Designing an antibody against a nucleoside diphosphate kinase regulator

The target is a nucleoside diphosphate kinase regulator from Pseudidiomarina, possibly just one domain of it: MSILPEIVISKHDLQRLETLLEKQKAGDEYAAKLEDELARARIVAQSELPEGVVTMNSRVRFEIIESGKVFEKRLCYPEERVNDHDDISVLTAVGSSLIGLSEGATIPWSHNGKPLTVRVTAVFPPAA

The starting design is an antibody Fv: VH: QVQLVQSGAEVKKPGASVKVSCKASGYILLVLGTHWVRQAPGQGLEYMGWIKMRRGRTNYAQKFQGRVTMTRDTSISTVYMEVRRLRSDDTAVYYCATLNRYSGVWGQGTLVTVSS VL: DIVMTQSPSSLSASVGDRVTITCRASQNIYNNLHWYQHEPGKAPKLLIYAASNRQGGVTSRFSGSGSGTDFTLTISTLQPEDFATYYCLQLNGNLGTFGGGTKVDIK

Structure prediction before any mutation:
């Protein structure tokens, strides 16, 4: 039984994410996944965005529950990625699943056919 | 505000095709995709499928696969829905809509009449 | 495809009556069930989204309940403008499915 948590996207992020998607090749699987996630999202004005929601350029701490591994990365646009240690692109398997999640949310994830669970443990808003 | 404006009514013969347009105003609805729904006289609403504006991805309800093609022109924020090999039971009002679990904006509907 | 079974297909009622309409999904759809009102010659109008949330501008006499596979639309005190056809729609970001509809006629 797969239960996907609600995701919330600001109109500001939505506009740039739409532009990003328009540039992607038709067969890009991560673009298709991101497009599907945005289609199910609650779209809000920037001023109505709840605290603790993963946004573009926020820093996200997340855990792979099965292994206990913890990561903390900036969710970024592909063209703004600096390195894999600090950044995770929204056009990746994990990155496309993180956008719009609230702190405490869990999502199912598959790595090499193996079912895993990702939990968002902290969200830090983008630097001003 | 957001509006969907559809092309006008059409009369077609069996075997022909019809292409209905749906123009969106308002940028935010484009990510939701454009859904198509029809209603034949005396019948209920029937879901047909969707198209995403930005990348042109489509998905069709099983009943319509093979006969329906959806396309878009991003430069004028317009989607098109084409039904080929028309039969008399394709007579219906065809609606475009931007739908998700929080909202629904509908076009005014386009009557397509298929008569011999 | 997910099948939506809506009941009844029609009913007759008087102004002031309480009306109950049900939909059953062929599989678990969580709360991804929406209720529409449709009058001939007009576009469908969203009343209830995500099973129980009333759309802005919709009068409080409409309410929705349920989750999983069984859902209910209730009109607490039927008014003259409520004589229409009502549809449930399952939809969560992909292909939707309408129920067969419930025509509410004046008795």
């Amino acid at each position: 039984m797969s239960i996907l948590p609600e995701i919330v996207i600001s109109k500001h992020d939505l506009q740039r994410l739409e532009t990003l998607l328009e540039k992607q090749k038709a067969g890009d699987e991560y673009a298709a996944k991101l497009e599907d996630e945005l289609a199910r999202a609650r779209i809000v004005a920037q001023s109505e965005l709840p605290e603790g929601v993963v946004t573009m350029n926020s820093r996200v701490r997340f855990e792979i529950i099965e292994s206990g591994k913890v990561f903390e990365k900036r969710l970024c646009y592909p063209e703004e990625r600096v390195n894999d240690h600090d950044d995770i692109s929204v056009l990746t398997a994990v990155g496309s699943s993180l956008i719009g999640l609230s702190e405490g949310a869990t999502i199912p994830w598959s790595h090499n056919g193996k079912p895993l669970t990702v939990r968002v443990t902290a969200v830090f808003p983008p630097a001003a | 505000q957001v509006q969907l404006v559809q092309s006008g009514a059409e009369v077609k013969k069996p075997g022909a095709s019809v292409k209905v347009s749906c123009k969106a105003s308002g940028y935010i609805l484009l990510v939701l995709g454009t859904h198509w729904v029809r209603q034949a006289p005396g019948q209920g609403l029937e879901y047909m499928g969707w198209i995403k504006m930005r990348r042109g991805r489509t998905n069709y309800a099983q009943k319509f696969q093979g006969r329906v093609t959806m396309t878009r022109d991003t430069s004028i924020s317009t989607v098109y829905m084409e039904v080929r090999r028309l039969r008399s039971d394709d007579t219906a009002v065809y609606y475009c809509a931007t739908l998700n679990r929080y909202s629904g904006v509908w076009g005014q509907g386009t009557l397509v009449t298929v008569s011999s | 495809d997910i099948v939506m079974t809506q009941s009844p297909s029609s009913l007759s009622a008087s102004v002031g009556d309480r009306v109950t309409i049900t939909c059953r999904a062929s599989q678990n759809i969580y709360n991804n069930l929406h209720w529409y009102q449709h009058e001939p010659g007009k576009a469908p109008k969203l009343l209830i989204y995500a099973a129980s949330n009333r759309q802005g501008g919709v009068t409080s006499r409409f309410s929705g309940s349920g989750s999983g596979t069984d859902f209910t639309l209730t009109i607490s005190t039927l008014q003259p403008e409520d004589f229409a056809t009502y549809y449930c729609l399952q939809l969560n970001g992909n292909l939707g499915t309408f129920g067969g509809g419930t025509k509410v006629d004046i008795k």

Every structure and binding outcome discussed here is a computational prediction, not a measurement. Binder residues are marked HC (heavy chain) or LC (light chain), and unmarked residues belong to the target. Numbering runs sequentially along each chain rather than following an antibody scheme.

The starting design sits against a largely helical surface. In CDR-H1, HC V31 lies against L14, E18 and L38, and its backbone hydrogen-bonds to E18. In CDR-H2, HC K52 touches E35, while HC R54, R55 and R57 form salt bridges with an acidic patch comprising E18, E22, E35 and D36. HC Y102 in CDR-H3 rests on A41 and R42, and LC Y30 in CDR-L1 meets S2. This design is the current lead as the trials begin.

Trial 1. HC R55D/R57N replaces two CDR-H2 arginines. HC R55 contacts L21, A26 and A31, hydrogen-bonds to the K25 and A26 backbone, and pairs with E35. HC R57 touches A32 and pairs with E35 and D36. Predicted affinity decreases, and the variant has no reliable pose. Removing two positive charges and adding a negative one probably suits this acidic patch poorly.

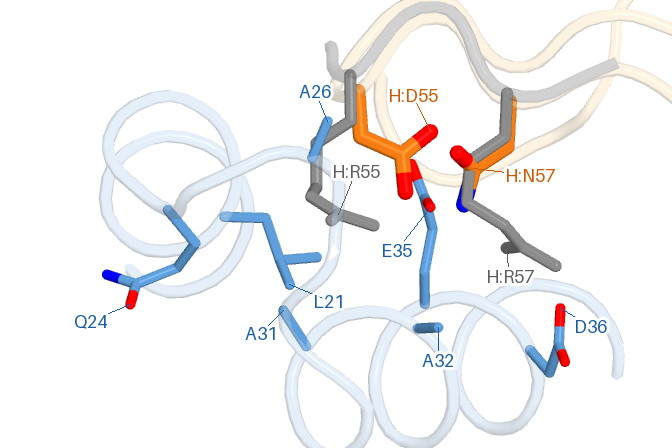
HC R55D/R57N overlaid on the earlier pose near E35 and D36, with old side chains gray, new ones orange and target residues blue. In every panel, a dashed line is a polar contact in that particular model; the text follows the consensus of the predictions, so the two can differ.

Trial 2. HC Y27E/LC Y30R changes a CDR-H1 tyrosine that grazes K11 and the CDR-L1 tyrosine lying against S2. Predicted affinity is essentially unchanged, and the current lead stays. HC E27 forms a salt bridge with K11, and LC R30 hydrogen-bonds to the S2 backbone. These polar contacts may only repay the cost of displacing water.

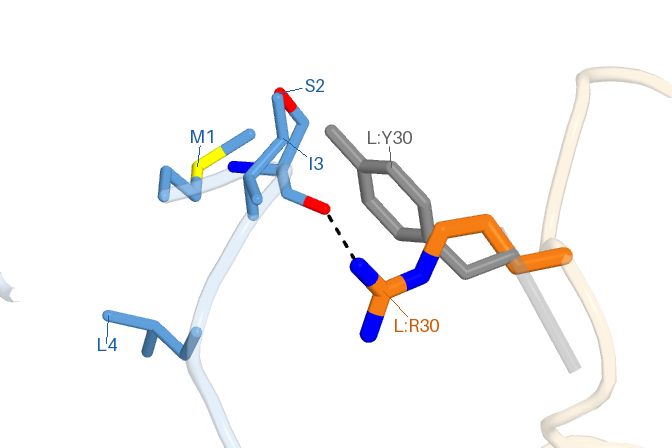
LC Y30R beside target residues M1 to L4.

Trial 3. HC V31K/R55K puts lysine in place of the valine against L14, E18 and L38 and the arginine paired with E35. The result is a predicted loss, with no dependable pose. Lysine may fit badly among the leucines, and at HC 55 it keeps the charge but offers fewer hydrogen bonds. Either mutation could be responsible.

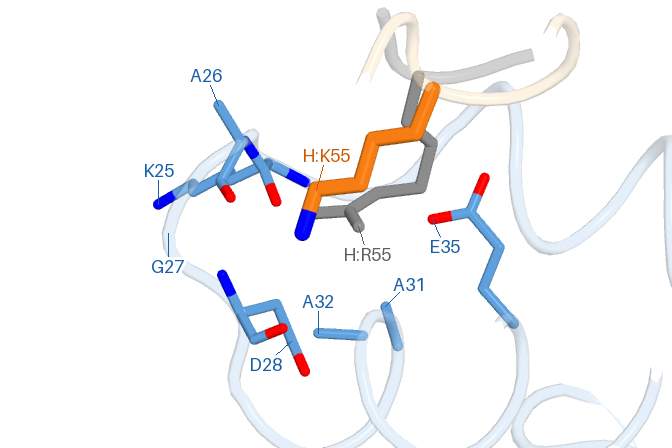
HC R55K superimposed on the earlier pose, near K25, A26 and E35.

Trial 4. LC N32Y/G96N alters one residue in CDR-L1 and one in CDR-L3, neither in consistent contact with the target. A large predicted gain makes this the current lead. LC Y32 only brushes I3 and LC N96 makes no lasting contact, but the pose shifts. HC V31 trades L14 for A39, while HC R54 gives up its E18 and E22 contacts for L21 and the K25 backbone. The benefit may come from this reseating, and neither mutation can be credited alone.

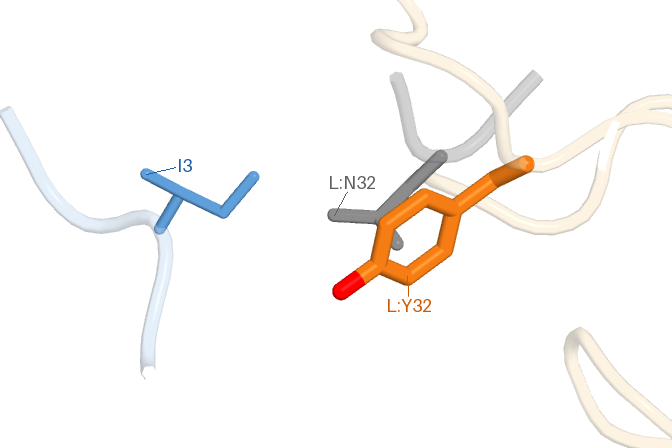
LC N32Y beside target I3.

Trial 5. HC Y27Q/R55H replaces the tyrosine that now rests on K11 and L14 and the arginine that now bridges E35 and D36. Predicted affinity falls. HC Q27 only skims K11 and Q15, and HC H55 touches A26 without either salt bridge. Lost aromatic packing and lost charge pairing could both contribute.

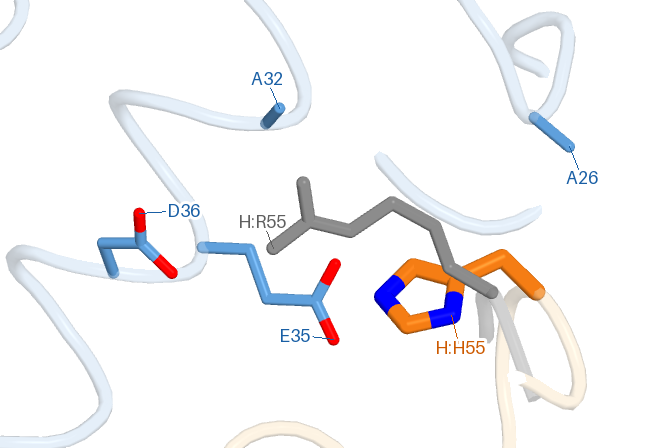
HC R55H with A26, A32, E35 and D36.

Trial 6. HC V31W/N100D changes the valine now against E35, L38 and A39, along with a CDR-H3 asparagine that hydrogen-bonds to the A39 and A41 backbone. The predicted loss is large, and the pose becomes uncertain. Tryptophan may be too bulky here, and aspartate cannot donate side-chain hydrogen bonds to backbone carbonyls as asparagine can.

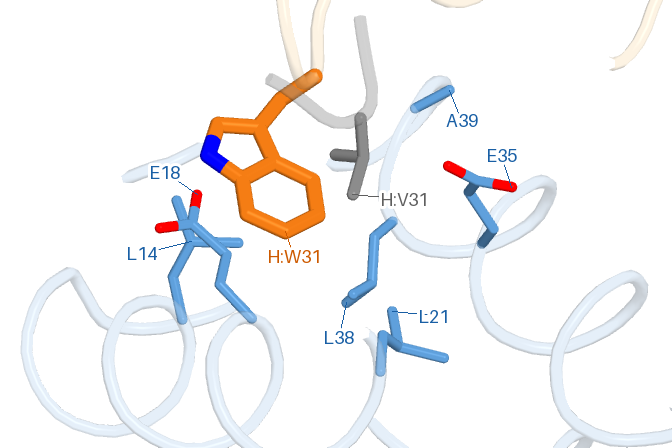
HC V31W among L14, E18, L21, E35, L38 and A39.

Trial 7. In HC R54I/Y102R, the outgoing arginine contacts L21 and A31, pairs with E35 and hydrogen-bonds to the K25 backbone. The outgoing tyrosine lies against E6, A41 and R42 and hydrogen-bonds to E6. Predicted affinity decreases sharply, with no trustworthy pose. Isoleucine cannot make the arginine's polar contacts, and HC R102 may be repelled by R42.

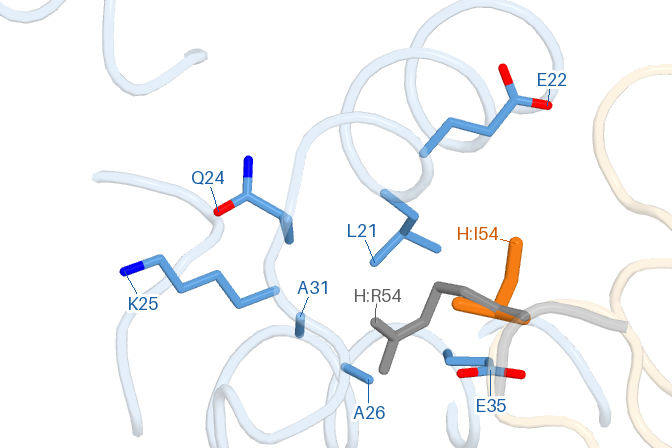
HC R54I laid onto the earlier pose, near L21, K25 and E35.

Trial 8. HC L32Q replaces a CDR-H1 leucine resting on A39. This single mutation gives a predicted loss. The glutamine hardly reaches A39, suggesting that the alanine's methyl group is better matched by a nonpolar partner.

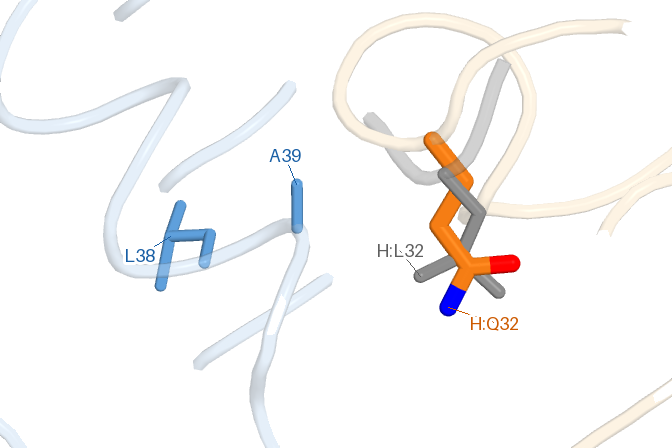
HC L32Q next to L38 and A39.

Trial 9. HC L29F/R54E enlarges a leucine in light contact with L14, E18 and I43, and reverses the charge of the arginine paired with E35. A large predicted loss follows, and no convincing pose emerges. Glutamate probably repels E35, though the phenylalanine might also crowd CDR-H1.

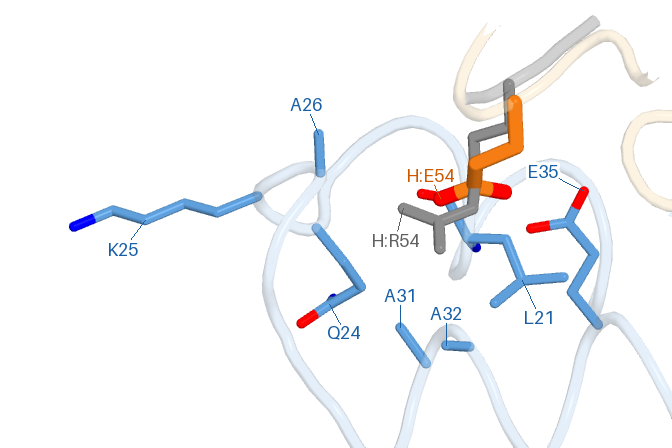
HC R54E overlaid on the earlier pose, near L21, K25 and E35.

Trial 10. HC R55S on its own removes the arginine bridging E35 and D36. Predicted affinity decreases. The serine only grazes A26 and E35, and HC Y102 loses its packing against E6. HC K52 picks up a salt bridge with D36 and HC R57 one with E35, but these apparently cannot replace a long, charged side chain at HC 55.

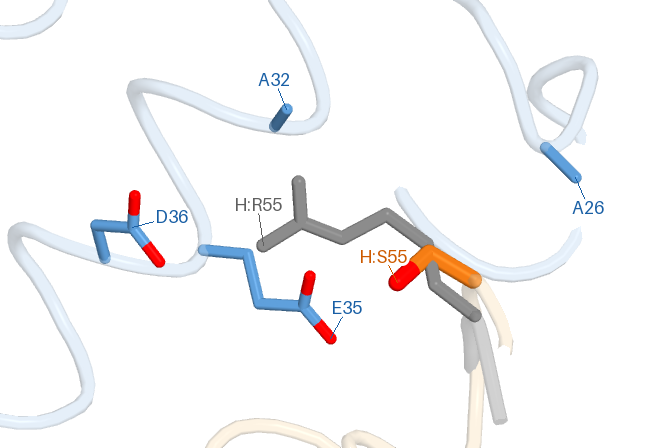
HC R55S with A26, A32, E35 and D36.

Trial 11. HC V31M/L32Y enlarges the valine against E35, L38 and A39 and the neighboring leucine on A39. The outcome is a large predicted loss, without a reliable pose. The loop may have too little room against this helix for one or both larger side chains.

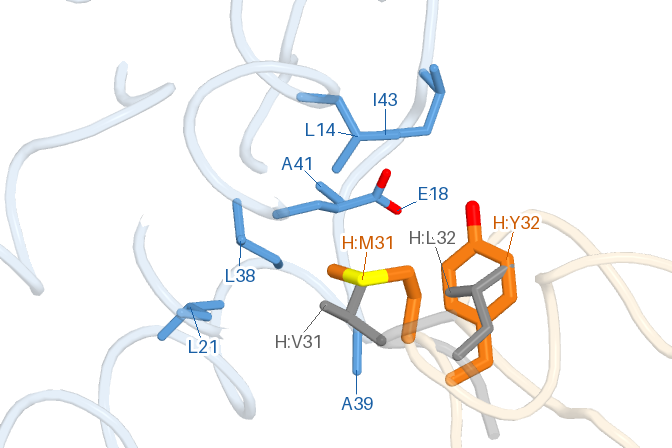
HC V31M/L32Y near L14, E18, L38 and A39.

Trial 12. HC R54L alone replaces the arginine that contacts L21, A31, E35 and the K25 backbone. There is a predicted loss. The leucine settles against E18, L21 and E22, without the E35 salt bridge. Among the surrounding changes, HC K52 gains a bridge to D36 while HC R55 loses its own, and HC N100 loses its bond to A41. Nonpolar packing alone seems insufficient at HC 54.

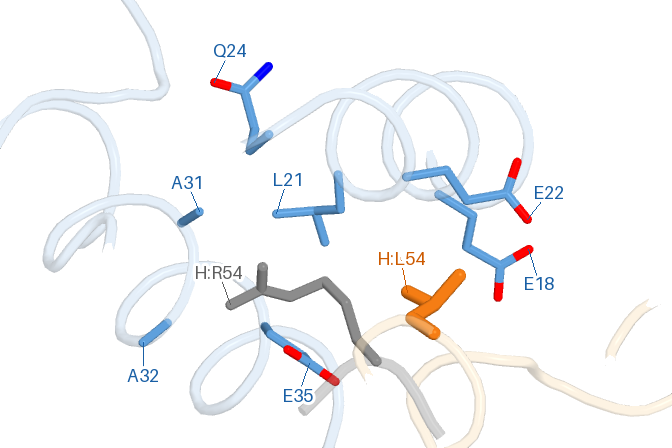
HC R54L with E18, L21, E22 and E35.

Trial 13. HC I28L/N100S changes a CDR-H1 isoleucine in slight contact with E18 and the asparagine bonded to the A39 and A41 backbone. Predicted affinity drops steeply, and the pose is unresolved. Serine may be too short to make both bonds, although an effect of the leucine cannot be excluded.

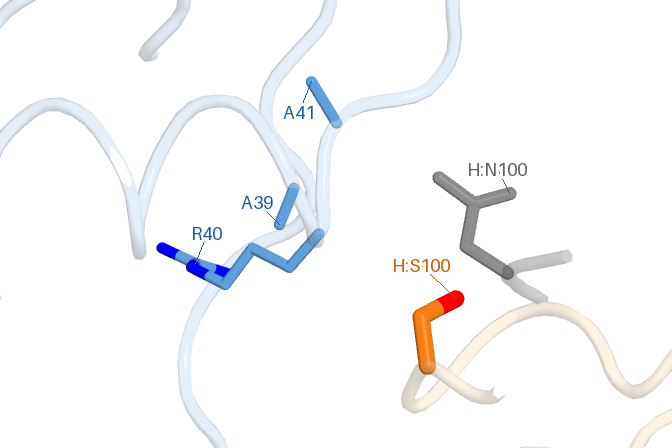
HC N100S beside A39, R40 and A41.

Trial 14. HC I28G removes the side chain of that same isoleucine near E18. Predicted affinity increases, and the variant becomes the current lead. The backbones of HC G28 and HC L29 now both hydrogen-bond to E18, and HC R55 gains contact with A26. Glycine's small size and flexibility probably let the loop present its backbone amides to the carboxylate.

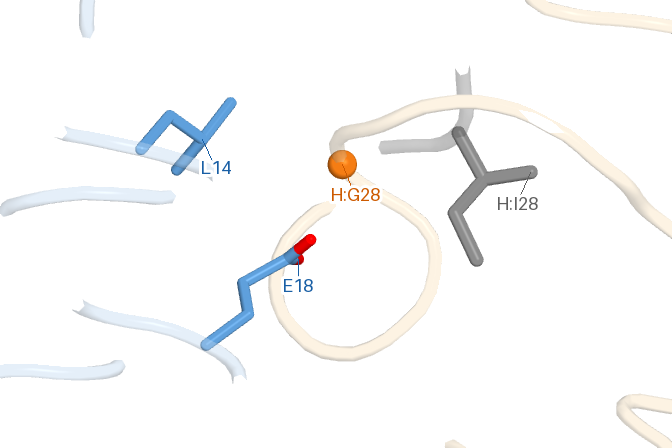
HC I28G near L14 and E18, with the old binder laid onto the new pose.

Trial 15. HC L29A/G33P shortens the leucine whose backbone bonds to E18 and replaces a CDR-H1 glycine with no persistent target contact. A predicted gain makes this the current lead. HC A29 keeps the backbone bond, and HC P33 lightly touches A39. HC K52 gains a salt bridge with D36, HC R55 adds packing against E35, and HC R101 no longer lies close to the like-charged R40. Proline may stiffen the loop and alanine may ease its fit, but their contributions are not separated.

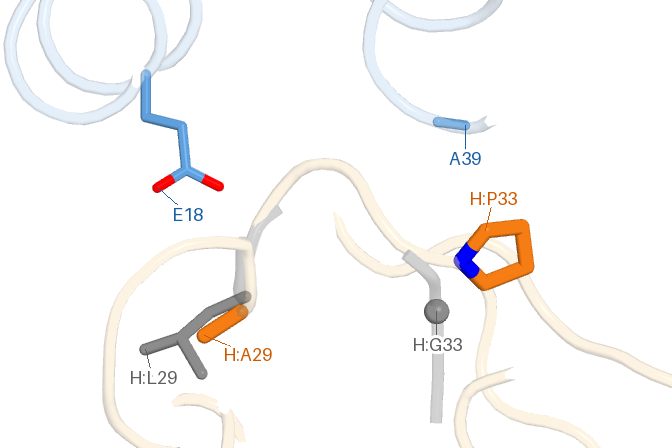
HC L29A/G33P with E18 and A39.

The best design overall carries HC I28G/L29A/G33P and LC N32Y/G96N. It shows a large predicted gain over the start, and its interface is modelled with confidence.

Final sequence: VH: QVQLVQSGAEVKKPGASVKVSCKASGYGALVLPTHWVRQAPGQGLEYMGWIKMRRGRTNYAQKFQGRVTMTRDTSISTVYMEVRRLRSDDTAVYYCATLNRYSGVWGQGTLVTVSS VL: DIVMTQSPSSLSASVGDRVTITCRASQNIYNYLHWYQHEPGKAPKLLIYAASNRQGGVTSRFSGSGSGTDFTLTISTLQPEDFATYYCLQLNGNLNTFGGGTKVDIK

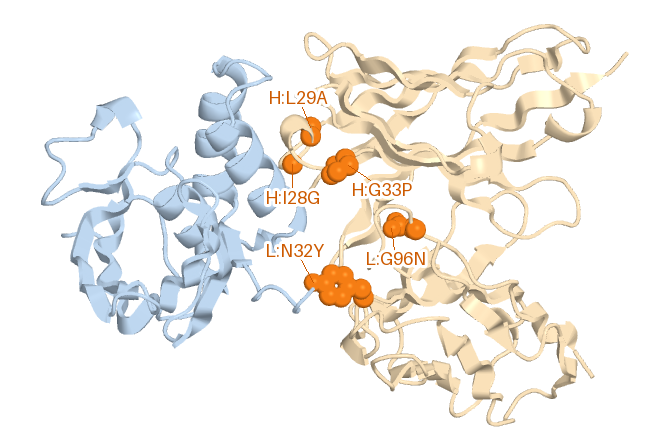
The final complex, with the target pale blue, the binder pale orange and side chains that differ from the start as orange spheres.

For this target, the predictions favor a CDR-H1 whose backbone at HC 28 to 31 hydrogen-bonds to E18, with glycine at HC 28 and the alanine and proline combination at HC 29 and 33. Nonpolar side chains of modest size surround these bonds: HC L30 against L21, HC V31 against L38 and HC L32 against A39. The acidic pair E35 and D36 is best met by arginines at HC 54 and 55, supported by HC K52.

The favored design also keeps HC N100 for the A39 and A41 backbone, HC Y102 against E6, A41 and R42, and HC Y27 against K11 and L14. LC Y30 and LC Y32 cover I3, the latter introduced together with LC N96.

The clearest things to avoid, each supported by a single mutation, are losing either arginine at HC 54 or 55 and placing a polar residue such as glutamine at HC 32. Paired mutations suggest, less firmly, avoiding acidic residues in CDR-H2, bulky or charged side chains at HC 31, and replacements for HC N100 or HC Y102.